# An antibody Fv against a predicted bacterial transcriptional regulator

The starting design is an antibody Fv whose heavy chain (HC) and light chain (LC) sit across the N-terminal loop and neighboring helices of a predicted bacterial transcriptional regulator.

Target sequence: MNDVTFNHYDSANYLKTEEDIAGYLEAVMEEAEDDPVCIARALGVVARARNMSQLARDVGMSRQGLDKALSGDSNPTLGTVLKVAHALGLRMVFVPQDAHAAK

Starting design: VH: EVQLVESGGGLVQPGGSLRLSCAASGFKFRIFFMNWVRQAPGKGLEWVGEIPPKSGRYTTHYAESVKGRFTISRDDSKNSLYLQMNSLKTEDTAVYYCARVPPADIFFSSNRYNANPWGQGTTVTVSS VL: DIVMTQTPLSLSVTPGQPASISCKSSQSLLDRFGKSQLNWVLQKPGQSPQRLIYEASNRASGVPDRFSGSGSGTDFTLKISRVEAEDVGVYYCMQLYSLLTFGQGTKLEIK

This is the structural model for those sequences.
């Protein structure tokens, strides 16, 4: 296995289990839920922690195309996001906002 | 406003113990890598150790000079970082700072990232 | 450990003149997002450290524009275009690519 070099502070270094991935995504959504750049980049972090090439095959994209879509430098389609989430074992849900959080 | 406030410093004899605290506010403490850095009188800055956030399983790392004697912990519900210092030596005399580092993937462009990452320091003196 | 080497270790400058401090790392600090994880920190006499520059070239909030950082990868420079009396103190480079390490410090004094 070729070791992909990440800096110590890259979250991909630490995502070993499904629980790690769920916790990471929860933290990202709590901090940056309406920022599509952060959301795409977070899915890219999870993809790097897993296997980018296998994920690309699962969603029917080239590895290069998937990597670009999840870089945070482009805006992937909702279809791409849903396919990636499904392939990672995730389900997207809409939760009503807490009215008191505005205060 | 981002704040990091260290406390718990004091005078202690060699072989003694002391517990330092760092109270954090104004930022999402629970997602930061937290660090202790010290500065002996007239010397430069020296890293003591770190504790990663939950995503890093809180797996601590220590400078060789303190390994086995110092223990870093955190309580994310209290936004607090701790340093338990045991078997203290005179060379542990220093000002101790807490410092924060954000994950590379989450905060590298945030305005909260621009705030000073350093605390004010607390002084530990180890002498007989 | 990533070794950070600062030069010079001491610098005496006439007010109004420029100053330049070099920092070299034993390995690249460039991350996958294209950012060099290098901070410049100033510790004024009797004070705690304060960050001046992050990601090699970005000034922190409240830092005067006479301070500028440059470089990428392994070679970095902090420049002060016109040194003022309030700039006295010790300047450190520090890397945030791995477990934190610091340069030896550069003491800036006014002649």
């Amino acid at each position: 296995m070729n070791d992909v070099t990440f800096n110590h502070y890259d979250s991909a270094n630490y995502l070993k289990t499904e629980e790690d991935i769920a916790g990471y995504l929860e933290a990202v959504m709590e901090e940056a839920e309406d920022d599509p750049v952060c959301i795409a980049r977070a899915l890219g972090v999870v993809a790097r922690a897993r296997n980018m090439s296998q994920l690309a095959r699962d969603v029917g994209m080239s590895r290069q195309g998937l990597d670009k879509a999840l870089s945070g430098d482009s805006n992937p389609t909702l279809g791409t996001v849903l396919k990636v989430a499904h392939a990672l074992g995730l389900r997207m849900v809409f939760v009503p906002q807490d009215a008191h959080a505005a205060k | 406003e981002v704040q990091l406030v260290e406390s718990g410093g004091g005078l202690v004899q060699p072989g003694g113990s002391l517990r330092l605290s760092c109270a954090a506010s104004g930022f999402k403490f629970r997602i930061f890598f937290m660090n202790w850095v010290r500065q002996a009188p007239g010397k430069g800055l020296e890293w003591v150790g770190e504790i990663p956030p939950k995503s890093g399983r809180y797996t601590t790392h220590y400078a060789e000079s303190v390994k086995g004697r110092f223990t870093i912990s955190r309580d994310d519900s209290k936004n607090s970082l701790y340093l338990q210092m045991n078997s203290l030596k005179t060379e542990d005399t220093a000002v101790y700072y807490c410092a924060r580092v954000p994950p590379a993937d989450i905060f590298f462009s945030s305005n909260r990232y621009n705030a000073n990452p350093w605390g004010q320091g607390t002084t530990v003196t180890v002498s007989s | 450990d990533i070794v950070m080497t600062q030069t010079p270790l001491s610098l005496s400058v006439t007010p109004g003149q420029p100053a330049s401090i070099s920092c070299k790392s034993s390995q690249s600090l460039l991350d996958r997002f294209g950012k060099s994880q290098l901070n410049w920190v100033l510790q004024k006499p009797g004070q705690s450290p304060q960050r001046l520059i992050y990601e090699a070239s970005n000034r922190a909030s409240g830092v005067p524009d006479r301070f500028s950082g440059s470089g990428s990868g392994t070679d970095f420079t902090l420049k002060i275009s016109r040194v003022e009396a309030e700039d006295v103190g010790v300047y450190y480079c520090m890397q945030l690519y791995s477990l934190l390490t610091f340069g030896q410090g550069t003491k800036l004094e006014i002649k």

All structures and outcomes here are model predictions, untested by experiment. Numbering is sequential along each chain; binder residues carry HC or LC, and unprefixed residues belong to the target.

Along the target's loop, LC Y97 and HC A104 form backbone hydrogen bonds with H8 and Y9, respectively. HC E50 hydrogen-bonds to H8, and HC F33 rests against Y9 and Y14. On the helices, HC R57, HC R30 and HC R112 form salt bridges with D20, E30 and E31, in that order.

## The acidic helical surface

The first design combines HC S55D, HC R57Y and LC S98I. Originally, the HC serine grazes Y14, the arginine pairs with D20, and the LC serine's backbone bonds to Y9. With these replacements, the binder likely ranks alongside the start, which remains the running best. HC Y57 meets K16, LC I98 meets V4, and HC D55 has no lasting partner. The new packing may offset lost polar contacts, including the D20 and E30 salt bridges.

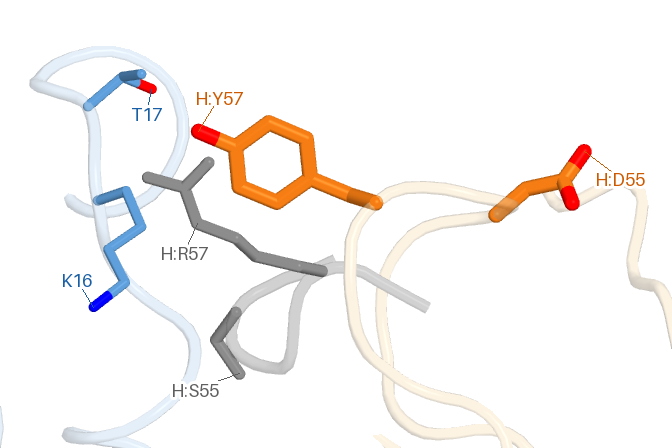
HC R57Y and HC S55D near K16 and T17, with old side chains gray, new ones orange and target residues blue. The close-ups each come from a single predicted structure, whose polar contacts are dashed; the text follows the consensus of the predictions, so the two can differ.

Next come HC K28T, HC F107L and HC R112K. The old lysine and arginine both contact E31, while the phenylalanine has no stable partner. Benchmarked against the running best, this variant ranks higher for predicted binding and is carried forward. HC T28 hydrogen-bonds to E31, HC L107 lies against V37 and R41, and HC K112 keeps the salt bridge. Either the added hydrogen bonding or the nonpolar packing could explain the gain.

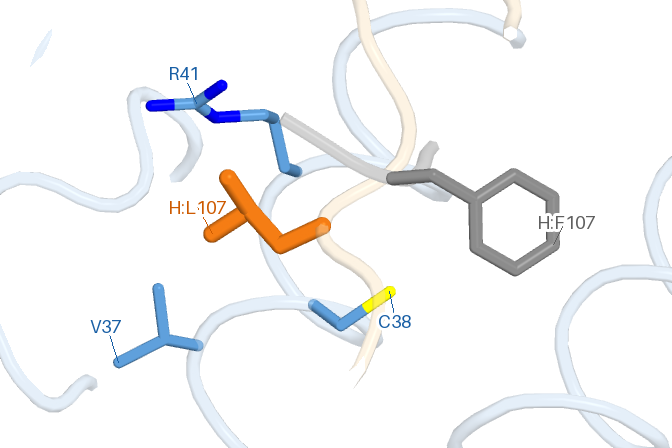
HC F107L beside V37, C38 and R41.

## The N-terminal loop and its surroundings

LC R32Q replaces an arginine lying against the similarly charged R48. Binding holds steady, per the model, and the replacement is not kept. Glutamine touches F6 and hydrogen-bonds to D10 and the N7 backbone. The arginine's packing may have compensated for its charge repulsion.

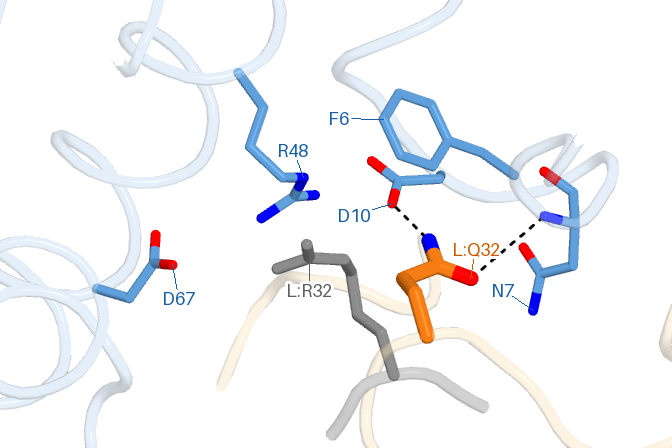
LC R32Q among F6, N7, D10 and R48.

Another design joins LC R32S, LC Y97I and LC S98D, whose original residues contact R48, the T5 to H8 stretch, and Y9, respectively. Prediction places it level with the running best, which stands. LC S32 bonds to D10, and the backbone bonds to H8 and Y9 survive. Such bonds need no particular side chain, which may explain the tolerance.

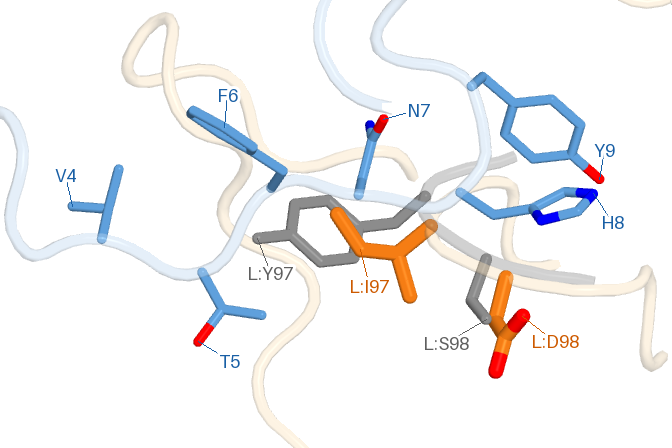
LC Y97I and LC S98D along target residues V4 to Y9.

HC E50V, LC Q27L and LC F33D alter the glutamate bonded to H8, a glutamine without lasting contact, and the ring against R41. With these, the binder likely ranks below the running best, and they are dropped. LC D33 gains a salt bridge to R41, but HC V50 only brushes Y9, and LC L27 only brushes T5. Valine cannot replace the hydrogen bond to H8, a plausible cost, though LC S98 also loses its bond to Y9.

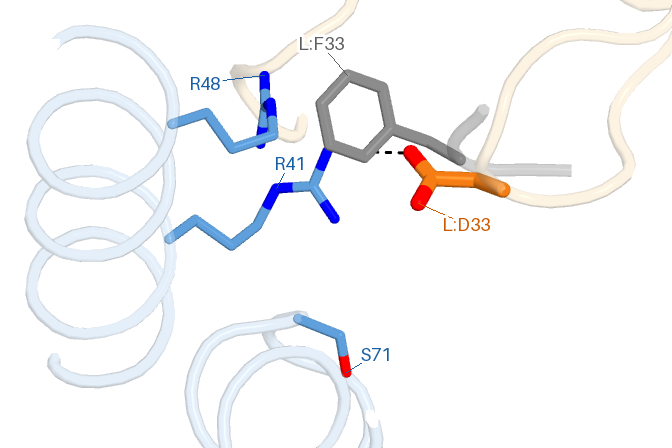
LC F33D near R41, R48 and S71.

The next design carries HC F27Y, HC D105N and LC Y97F. Beforehand, HC F27 grazes E31, LC Y97 lines the loop, and HC D105 bonds to S11 and Y24 near the acidic D10. Against the running best, it ranks equally for predicted binding and is set aside. HC Y27 still grazes E31, LC F97 keeps most loop contacts, and HC N105 makes only faint ones. Relief of repulsion from D10 may balance the lost hydrogen bonds.

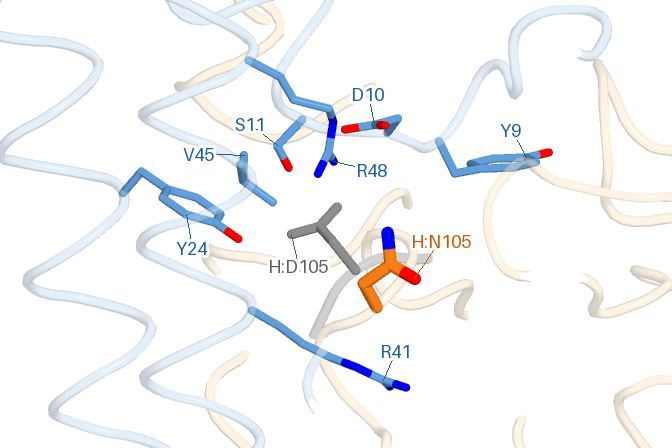
HC D105N among D10, S11, Y24, R41 and R48.

HC A104E, HC D105V and HC I106M change consecutive residues that touch Y9; S11, Y24 and V45; and Y24 and V28. Modelled binding holds steady, so the running best stays. HC E104 retains the backbone bond to Y9 and pairs with R48, though close to D10. HC V105 meets R41, and HC M106 reaches V28, E31 and C38. These gains may cancel against losses that include the HC K112 salt bridge.

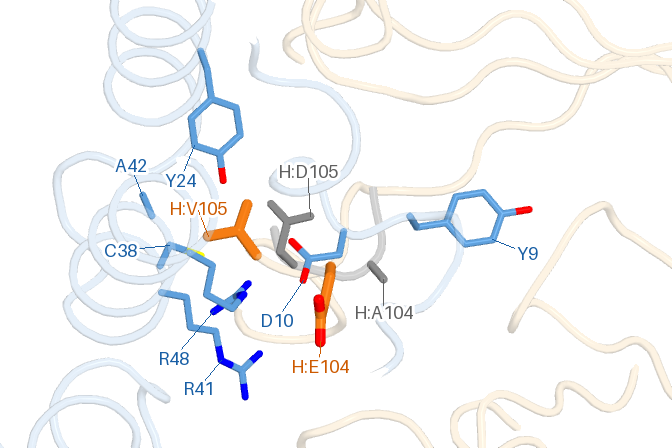
HC D105V and HC A104E with Y9, D10, R41 and R48.

HC E50Y, HC G56I and LC S98Y replace residues that bond to H8, skim Y14 and bond to Y9, respectively. Prediction places this design below the running best, and it is discarded. HC Y50 still bonds to H8, LC Y98 leans on H8, and HC I56 skims D20, while HC R57 loses its salt bridge. The contacts do not clearly explain the decline; crowding by larger side chains is one possibility.

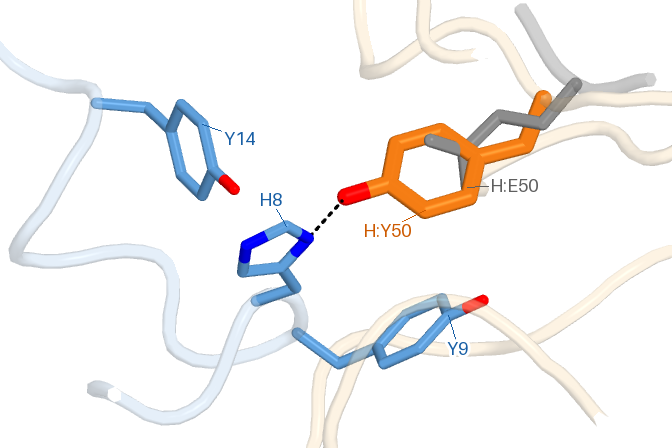
HC E50Y beside H8, Y9 and Y14.

## Around D20, Y14 and R41

HC R57G, LC L30Q and LC S98D replace the partner of D20, a leucine with no settled contact, and the serine bonded to Y9. The resulting binder likely ranks alongside the running best and is not adopted. Neither HC G57 nor LC Q30 engages the target, LC D98 preserves the backbone bond, and HC S55 now touches D20. The D20 salt bridge appears dispensable.

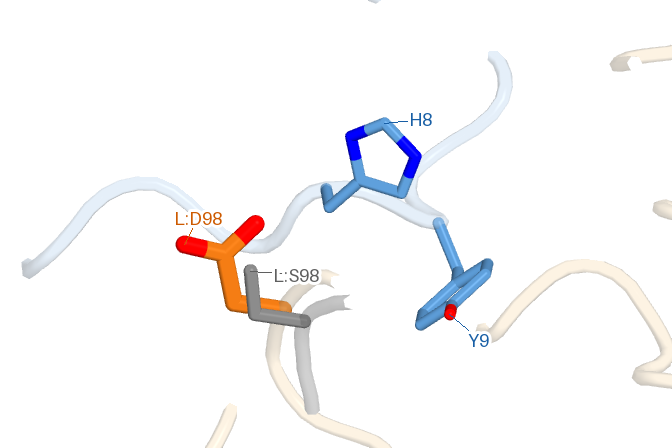
LC S98D next to H8 and Y9.

HC F32Y, HC R57T and HC L107I change a ring without a steady partner, the same arginine, and the leucine against V37 and R41. This variant ranks higher for predicted binding and becomes the running best. HC I107 contacts C38 and R41, while HC Y32 and HC T57 make no lasting contact. Elsewhere, HC P52 and HC S55 engage Y14, and HC T28 meets A27. Better seating of the loops may contribute, but no single replacement can be credited.

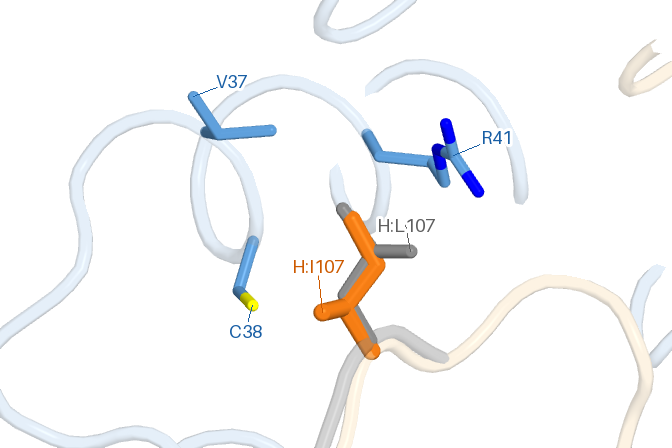
HC L107I beside V37, C38 and R41.

HC F33L, LC F33H and LC L99K alter side chains resting on Y9 and Y14, on R41, and on H8, respectively. Binding drops sharply, per the model, and the running best is retained. HC L33 keeps Y9 but loses Y14, LC K99 leaves H8, and LC H33 still contacts R41, adding a hydrogen bond. Poorer packing around the target's rings is a likely cause, although the replacements are not separated.

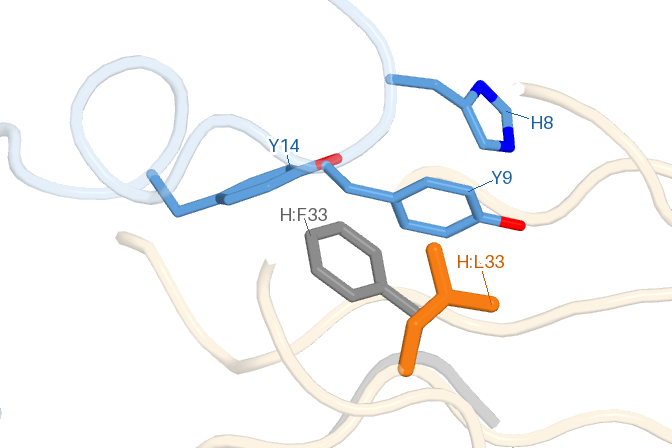
HC F33L with H8, Y9 and Y14.

## The third HC loop, from Y9 to E31

HC I107R alone replaces the isoleucine against C38 and R41. Prediction places it above the running best, and it is carried forward. The arginine lies against Y9, and HC I31 gains contact with Y24 and V28, while some other packing is lost. Arginine's long side chain and flat, charged tip suit aromatic neighbors, which may explain its advantage.

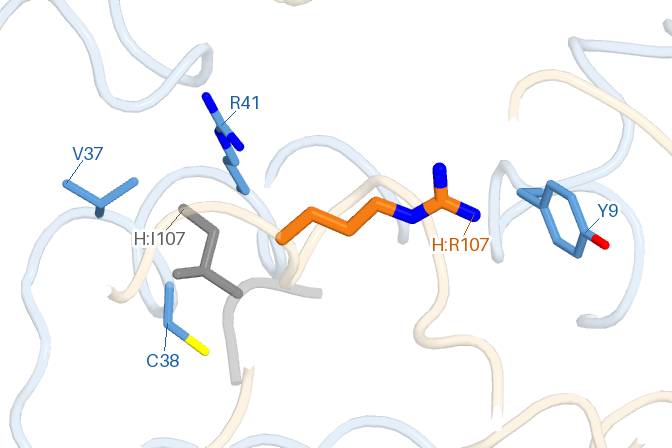
HC I107R among Y9, V37, C38 and R41.

HC Y113G removes a ring that has no persistent target contact. With glycine, the binder likely ranks alongside the running best, so tyrosine stays. HC G113 brushes E31, and HC K112 bonds to the E30 backbone. The ring seems to contribute little to the interface.

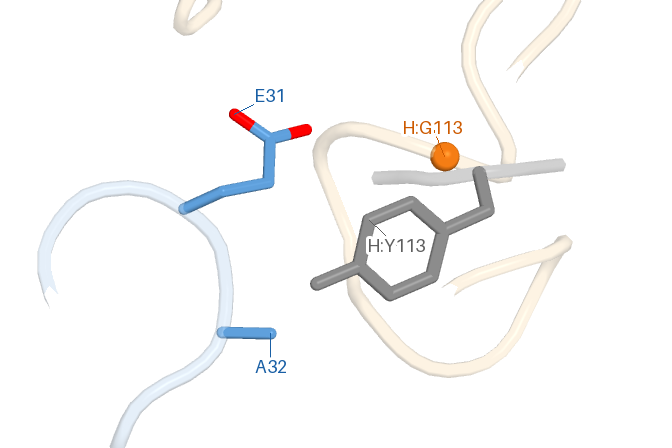
HC Y113G near E31 and A32.

HC K112R restores arginine where lysine now rests against E31. Compared with the running best, the variant ranks equally for predicted binding and is not kept. Arginine adds a salt bridge to E31 and a hydrogen bond to its backbone, perhaps repaying only the cost of displacing water.

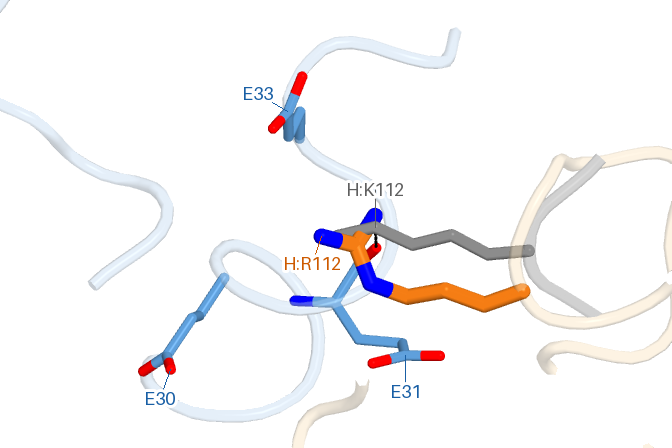
HC K112R beside E30, E31 and E33.

## The whole interface

The best design overall is the one produced by HC I107R, and its predicted binding ranks far above the start. Relative to that start, it carries HC K28T, HC F32Y, HC R57T, HC F107R and HC R112K.

Final design: VH: EVQLVESGGGLVQPGGSLRLSCAASGFTFRIYFMNWVRQAPGKGLEWVGEIPPKSGTYTTHYAESVKGRFTISRDDSKNSLYLQMNSLKTEDTAVYYCARVPPADIRFSSNKYNANPWGQGTTVTVSS VL: DIVMTQTPLSLSVTPGQPASISCKSSQSLLDRFGKSQLNWVLQKPGQSPQRLIYEASNRASGVPDRFSGSGSGTDFTLKISRVEAEDVGVYYCMQLYSLLTFGQGTKLEIK

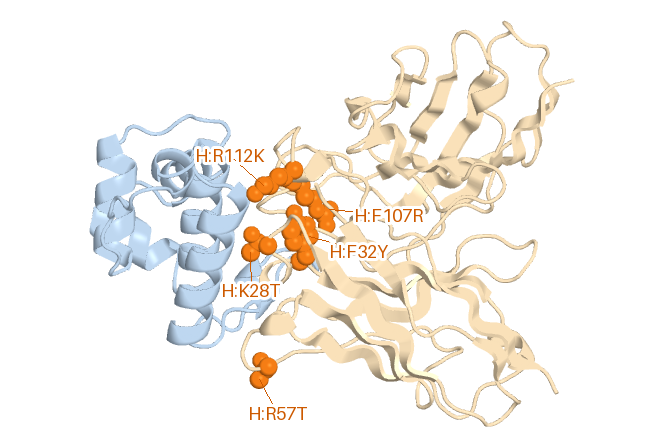
The final complex, with the target pale blue, the binder pale orange and side chains that differ from the start as orange spheres.

The predictions favor a binder that fits closely around H8, Y9 and Y14. That means an aromatic ring at HC 33, a hydrogen-bonding glutamate at HC 50, a nonpolar leucine at LC 99, and backbone pairing at HC 104. Arginine is preferred to isoleucine at HC 107, the only gain traced to a single replacement. On the helices, the favored design offers E31 hydroxyl groups from HC T28 and HC Y32, pairs HC R30 with E30, and covers nonpolar surface with HC I31 and HC F108.

The models tolerate variety at HC 57, HC 105, LC 32 and LC 97, and either lysine or arginine at HC 112, so an extra salt bridge is no assurance of a gain. On the evidence of combined replacements, they disfavor valine or tyrosine at HC 50 and, most strongly, a design that both shrinks HC F33 and puts a charge at LC 99.